Mutations in an antibody Fv modelled against a Mangrovibacterium sigma factor

Target, a Sigma-70 family RNA polymerase sigma factor, possibly a single domain: MLKEGNHDYFLWKRIKAGNGQAFQELYDRYADILFSFGMVYSRDRELVKDCIHDLIFDLYKYRKNLAENDNIRNYLFKSLKRKVLASAKKNLRLVYSENLTQETGNELRETDADENEDQQDQLSRINRLIGQLPEKQREILNLKFQLEMPYHEISGIMDISVESVRTSVYRSIKTIREQLEGKDMILFFVLMKEYSQLN

Starting Fv, heavy and light variable domains: VH: EVQLVQSGRGLVRPGGSLRLSCAASGFEDDDDLLSWVRQGPGMGLEWVSTILEIFEATYYVDSVKGRFTISRDNSKDTLFLHMTSLRAEDTAVYYCAKMKVGTPFRSDVDSWGQGTLVTVSS VL: DIVMTQSPSTLSASVGDRVTITCRASQSINSYLAWYQQKPGKAPKLLMYKASNLYTGVPSRFSGSGSGTEFTLTISSLQTDDFATYYCQKIVSDPLTFGPGTKVEIK

The site was largely helical. A hydrophobic stretch of the target, from Met185 to Val190, faced both antibody chains, and the charged target residues Lys144, Glu148, Arg177, Lys193 and Glu194 lay around it. Antibody residues are labelled heavy or light and numbered sequentially along each chain, and all other residues are the target's. Every structure here was computed, and each statement about binding was derived from those models, not from measurement. Each design was made from, and compared with, the best one so far, called the incumbent.

In the first design, heavy p.Ser107Arg was predicted to weaken binding greatly. The serine, in CDR-H3, had made no consistent contact with the target, and the arginine variant could not be placed reliably. A long, charged side chain may have been hard to accommodate in the existing arrangement. The starting Fv remained the incumbent.

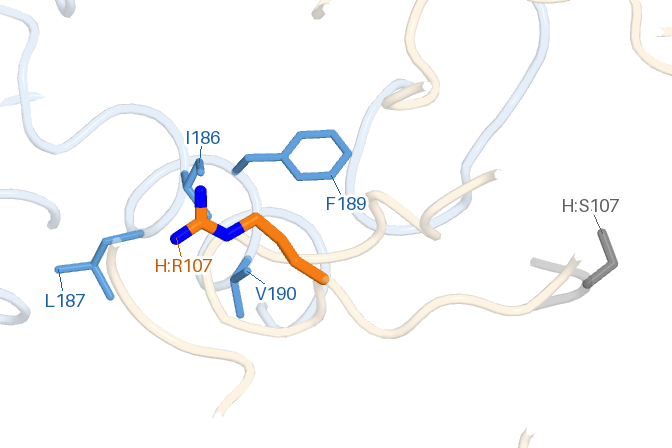
Heavy p.Ser107Arg overlaid on the earlier pose near target Ile186, Leu187, Phe189 and Val190, with the old side chain gray, the new one orange and target residues blue. Here and below, any dashes link polar atoms that lie close in one sampled model; the text counts only contacts that most of the models share.

With light p.Asp94Asn, the modelled interaction got stronger. The CDR-L3 aspartate had only grazed Ile186, whereas the asparagine formed a backbone hydrogen bond with Asp184. Removing a negative charge near an acidic target residue plausibly eased the approach. Heavy Tyr59 also gained a hydrogen bond to the Met185 backbone, while light Tyr32 lost one to Glu194. This design became the incumbent.

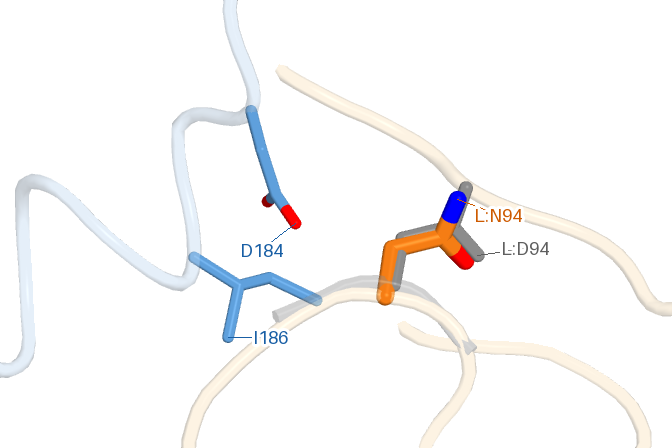
Light p.Asp94Asn beside target Asp184 and Ile186.

Heavy p.Asp32Gln/p.Leu52Ile/p.Pro104Arg was predicted to strengthen binding. In CDR-H2, heavy Ile52 kept the leucine's contact with Phe189 and also reached Ile186. The other two positions had made no lasting contact; now heavy Gln32 brushed Phe189, and heavy Arg104 brushed Gln146, Glu148, Lys193 and Tyr195. Heavy Asp30 and heavy Ile54 engaged Tyr170, although heavy Asp29 lost its salt bridge to Lys144. Fuller coverage of the hydrophobic stretch may have helped, but no mutation was tested alone. All three were carried forward.

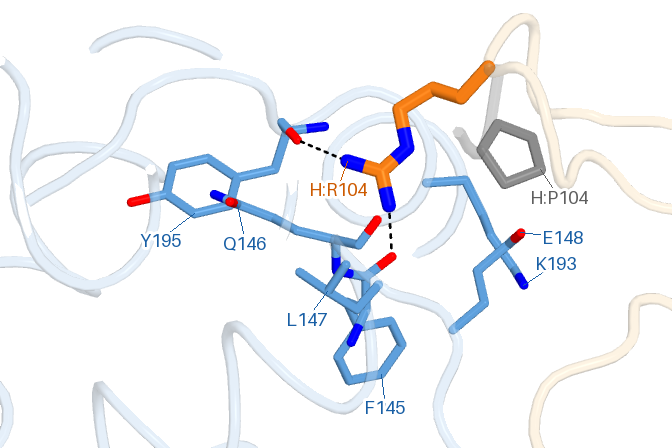
Heavy p.Pro104Arg with target Phe145, Gln146, Leu147, Glu148, Lys193 and Tyr195.

Predicted binding was much weaker with light p.Leu96Lys. The CDR-L3 leucine had rested against Ile186, and the lysine variant yielded no dependable model of the complex. The likely cost was a charge placed against a nonpolar surface with nothing to compensate it. The leucine was retained.

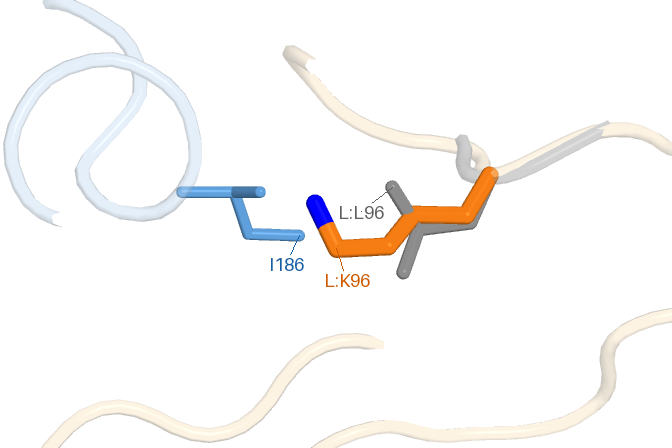
Light p.Leu96Lys overlaid on the earlier pose beside target Ile186.

For heavy p.Leu33Thr, the modelled interaction got weaker. The CDR-H1 leucine had lain against Phe189, but the threonine met Phe188 instead, and the Fv shifted. Heavy Asp30 lost contacts with Lys144, Tyr151 and Tyr170, while heavy Asp29 picked up Lys144 and Pro150. The shorter side chain probably could not hold the original fit against Phe189, and the incumbent stood.

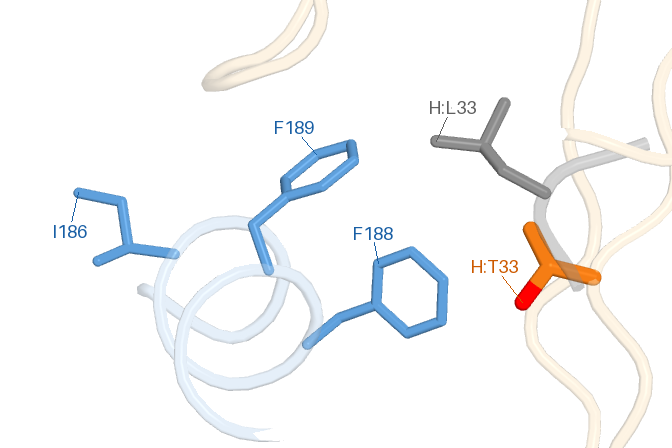
Heavy p.Leu33Thr with target Ile186, Phe188 and Phe189.

Heavy p.Asp108Asn left predicted binding essentially unchanged. The CDR-H3 aspartate had sat close to the like charge of Glu148, and the neutral amide formed a hydrogen bond with that residue. Elsewhere, light Tyr32 replaced light Asn30 as a hydrogen-bond partner of Gln119, and heavy Glu56 came away from Tyr170. The better local chemistry brought no net gain, and the mutation was not kept.

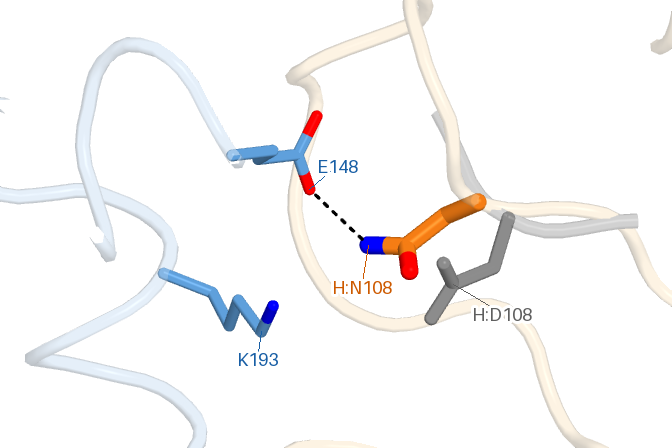
Heavy p.Asp108Asn near target Glu148 and Lys193.

The combination heavy p.Asp30Tyr/p.Leu33Asn/p.Tyr59Ile was predicted to weaken binding sharply. Heavy Asp30 had formed salt bridges with Lys144 and Arg166 and hydrogen bonds with Tyr151 and Tyr170. Heavy Leu33 had covered Phe189, and heavy Tyr59 had lain on Met185 and Ile186 while bonding to the Met185 backbone. The variant had no credible pose. It gave up a charge, a nonpolar contact and a hydroxyl together, so the causes could not be separated, and it was discarded.

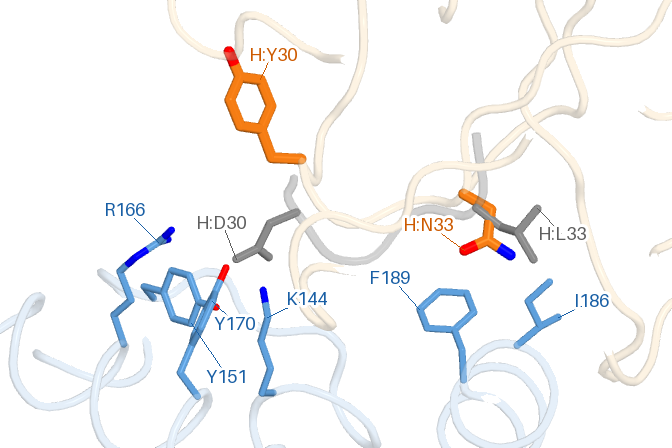
Heavy p.Asp30Tyr/p.Leu33Asn overlaid on the earlier pose with target Lys144, Tyr151, Arg166, Tyr170, Ile186 and Phe189.

Light p.Val92Lys gave stronger predicted binding. The CDR-L3 valine had shared a backbone-to-backbone hydrogen bond with Leu187; the lysine instead lay against that residue, as its long aliphatic stem allows. Across the interface, heavy Asp29 took over the Lys144 salt bridge from heavy Asp30 and engaged Pro150 and the Tyr151 backbone. Hydrogen bonds from heavy Asp30 to Tyr170 and from heavy Asp31 to Lys193 were lost. These exchanges did not clearly explain the gain. The design became the incumbent.

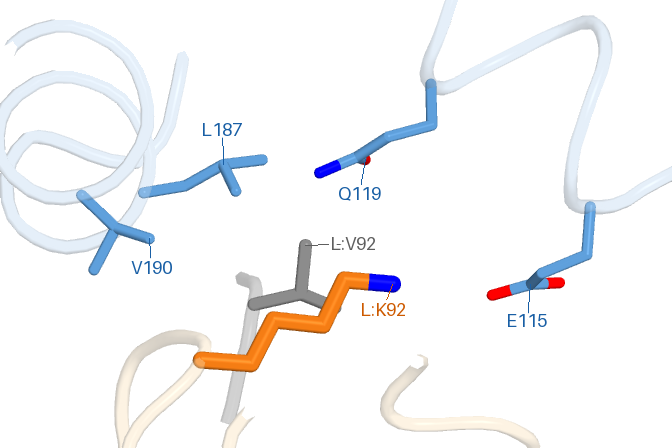
Light p.Val92Lys with target Glu115, Gln119, Leu187 and Val190.

The mutation heavy p.Asp31Ala weakened the modelled interaction. The CDR-H1 aspartate had pressed against Lys144 and formed a salt bridge with it, whereas alanine made only a nonpolar contact with Phe145. Heavy Asp30 regained Lys144, but heavy Asp29 left Pro150 and Tyr151. The carboxylate therefore appeared to help position the acidic loop, and it was retained.

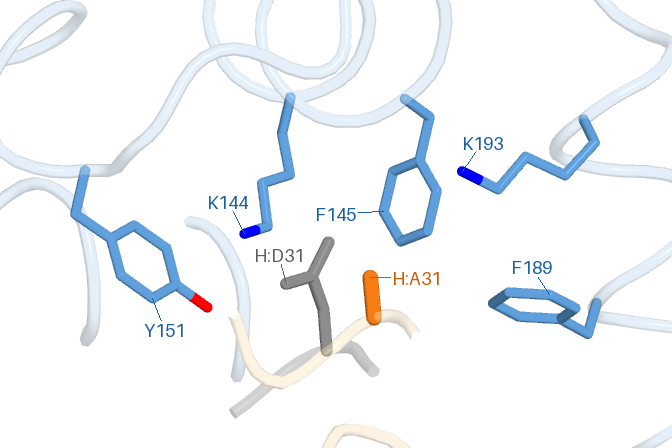
Heavy p.Asp31Ala with target Lys144, Phe145, Tyr151, Phe189 and Lys193.

Predicted binding was about the same with light p.Asn30Ser. The CDR-L1 asparagine had skimmed Glu115, Asn116 and Gln119, and the serine formed a hydrogen bond with Gln119, while heavy Asp30 lost some contact with Arg166. This apparently peripheral position accepted either small polar residue. The incumbent was unchanged.

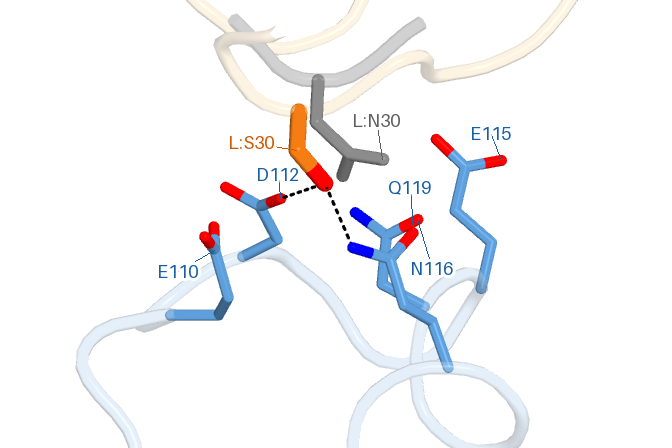
Light p.Asn30Ser near target Glu110, Asp112, Glu115, Asn116 and Gln119.

With heavy p.Asp30Pro, predicted binding was weaker. Proline still touched Tyr151 but could supply neither the aspartate's hydrogen bond to it nor the salt bridge to Arg166. Neighbouring heavy Asp29 also let go of Tyr151, and heavy Ile54 traded Arg166 for Phe145 and Val169. Loss of the charge probably mattered, and proline may also have constrained the loop. The mutation was dropped.

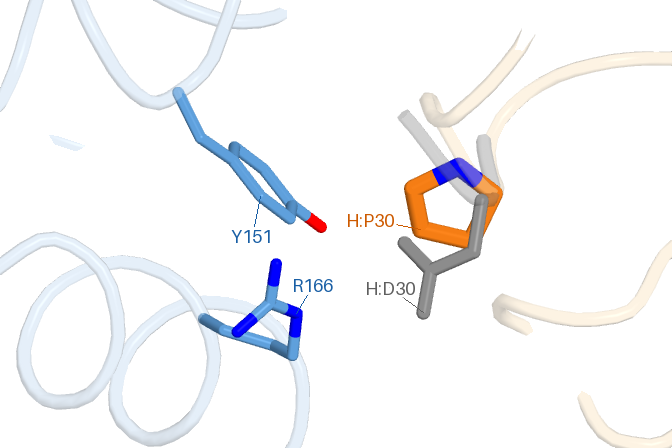
Heavy p.Asp30Pro beside target Tyr151 and Arg166.

Heavy p.Asp31Ala/p.Ser107Arg together with light p.Pro95Ser was predicted to weaken binding. In a shifted pose, heavy Ala31 lacked the Lys144 salt bridge, meeting Phe189 and forming a backbone hydrogen bond with Lys193. Heavy Arg107 lay on Val190 and paired with Glu194, where the serine had only grazed Glu148. Light Ser95 brushed Ile186, whereas the proline had made no regular contact. Heavy Asp29 again left Pro150 and Tyr151. Arginine could thus find a partner in this altered arrangement, but the combination did not displace the incumbent.

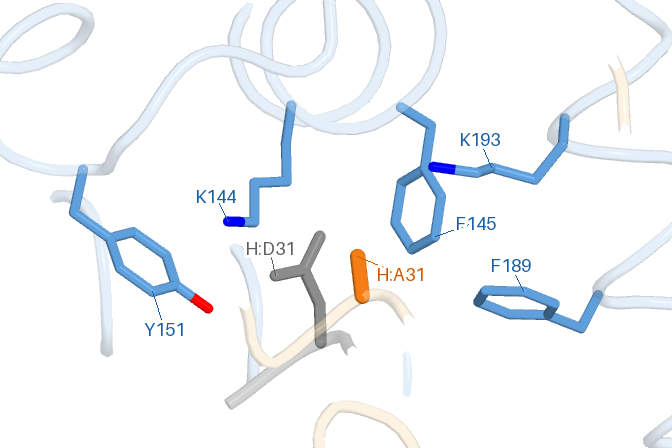
Heavy p.Asp31Ala with target Lys144, Phe145, Tyr151, Phe189 and Lys193.

The modelled interaction got far weaker with heavy p.Leu33Val/p.Phe105Leu/p.Asp108Gln. Like the earlier threonine, heavy Val33 met Phe188 in place of Phe189, and the pose moved. Heavy Phe105 had lain against Ile33, Leu147 and Glu148, with a backbone hydrogen bond to Glu148; neither heavy Leu105 nor heavy Gln108 kept a stable contact. Heavy Ile52 also lost Phe189. Shrinking two hydrophobic side chains was a plausible cause, although the mutations were not isolated. None was kept.

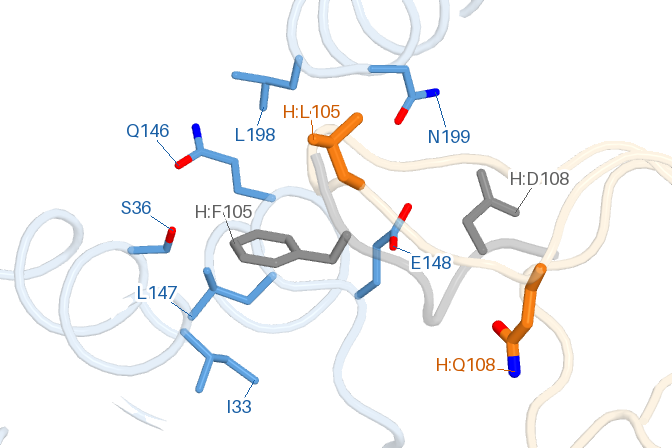
Heavy p.Phe105Leu/p.Asp108Gln with target Ile33, Ser36, Gln146, Leu147, Glu148, Leu198 and Asn199.

For heavy p.Asp29Glu/p.Asp31Asn/p.Phe55His, predicted binding was much weaker. Both aspartates had paired with Lys144, and heavy Phe55 in CDR-H2 had nestled among Phe145, Ile173, Phe188 and Phe189. No trustworthy pose emerged for the variant. A polar histidine would be expected to suit that hydrophobic cluster poorly, but lengthening one acid and neutralizing the other could also have contributed. The incumbent stood.

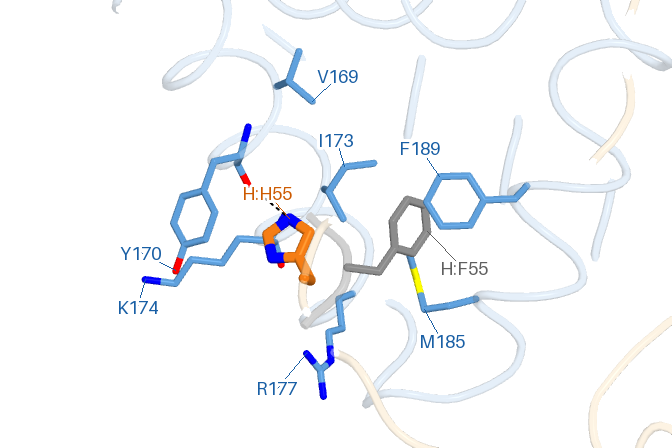
Heavy p.Phe55His overlaid on the earlier pose with target Val169, Tyr170, Ile173, Lys174, Arg177, Met185 and Phe189.

Heavy p.Asp29Gly/p.Tyr59Arg with light p.Ser28Gly was predicted to weaken binding substantially. Heavy Gly29 kept none of the aspartate's contacts with Lys144, Pro150 and Tyr151. Heavy Arg59 still touched Ile186 but lost the tyrosine's packing and hydrogen bond at Met185. Light Gly28 just reached Glu115, whereas the serine had made no persistent contact. Heavy Asp30 also switched from Arg166 to Lys144. Either heavy-chain mutation could have driven the decline, and the design was set aside.

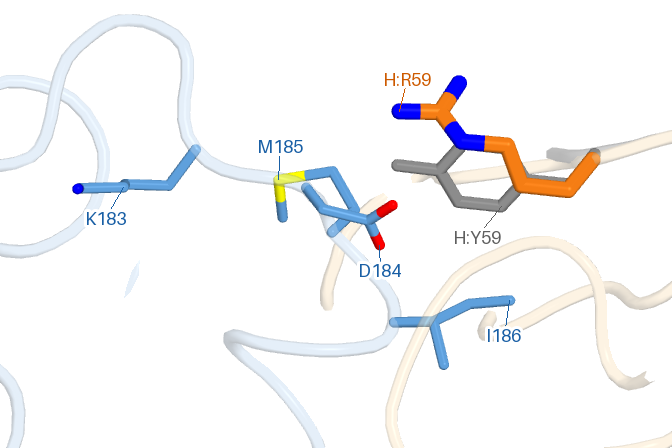
Heavy p.Tyr59Arg with target Lys183, Asp184, Met185 and Ile186.

The best design overall carried heavy p.Asp32Gln/p.Leu52Ile/p.Pro104Arg and light p.Val92Lys/p.Asp94Asn. Its interface was modelled with confidence, and its predicted binding was far stronger than that of the starting Fv.

Final Fv: VH: EVQLVQSGRGLVRPGGSLRLSCAASGFEDDDQLLSWVRQGPGMGLEWVSTIIEIFEATYYVDSVKGRFTISRDNSKDTLFLHMTSLRAEDTAVYYCAKMKVGTRFRSDVDSWGQGTLVTVSS VL: DIVMTQSPSTLSASVGDRVTITCRASQSINSYLAWYQQKPGKAPKLLMYKASNLYTGVPSRFSGSGSGTEFTLTISSLQTDDFATYYCQKIKSNPLTFGPGTKVEIK

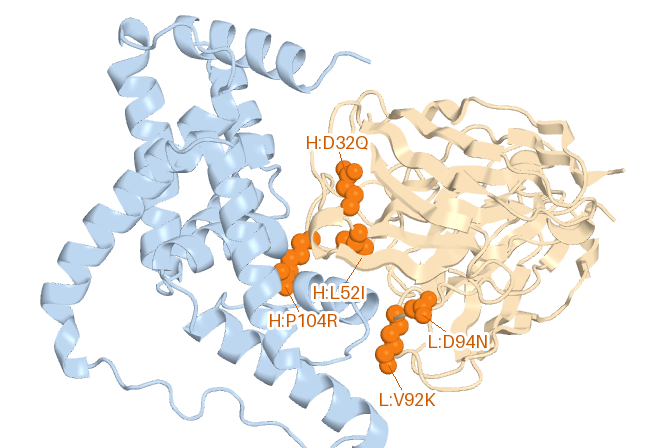
The final complex, with the target pale blue, the Fv pale orange and side chains that differ from the start shown as orange spheres.

The predictions favored a binder that covered Ile186 and Phe189 with sizeable nonpolar side chains, notably leucine at heavy 33 and light 96, alongside heavy Ile52. The best design also kept aromatics at heavy 55 in the cluster around Ile173, heavy 59 on Met185 and heavy 105 on Leu147, although these were only replaced in combinations. Around that core, the models favored aspartates at heavy 30 and 31, with heavy Asp29 beside them, facing Lys144, Tyr151 and Arg166. They also preferred a neutral amide at light 94 near Asp184 and lysine over valine at light 92 beside Leu187. New hydrogen bonds from heavy 108 or light 30 made little difference. On these predictions, the changes to avoid were shortening heavy 33, placing a charge at light 96, introducing arginine at heavy 107 and stripping acids from heavy positions 29 to 31.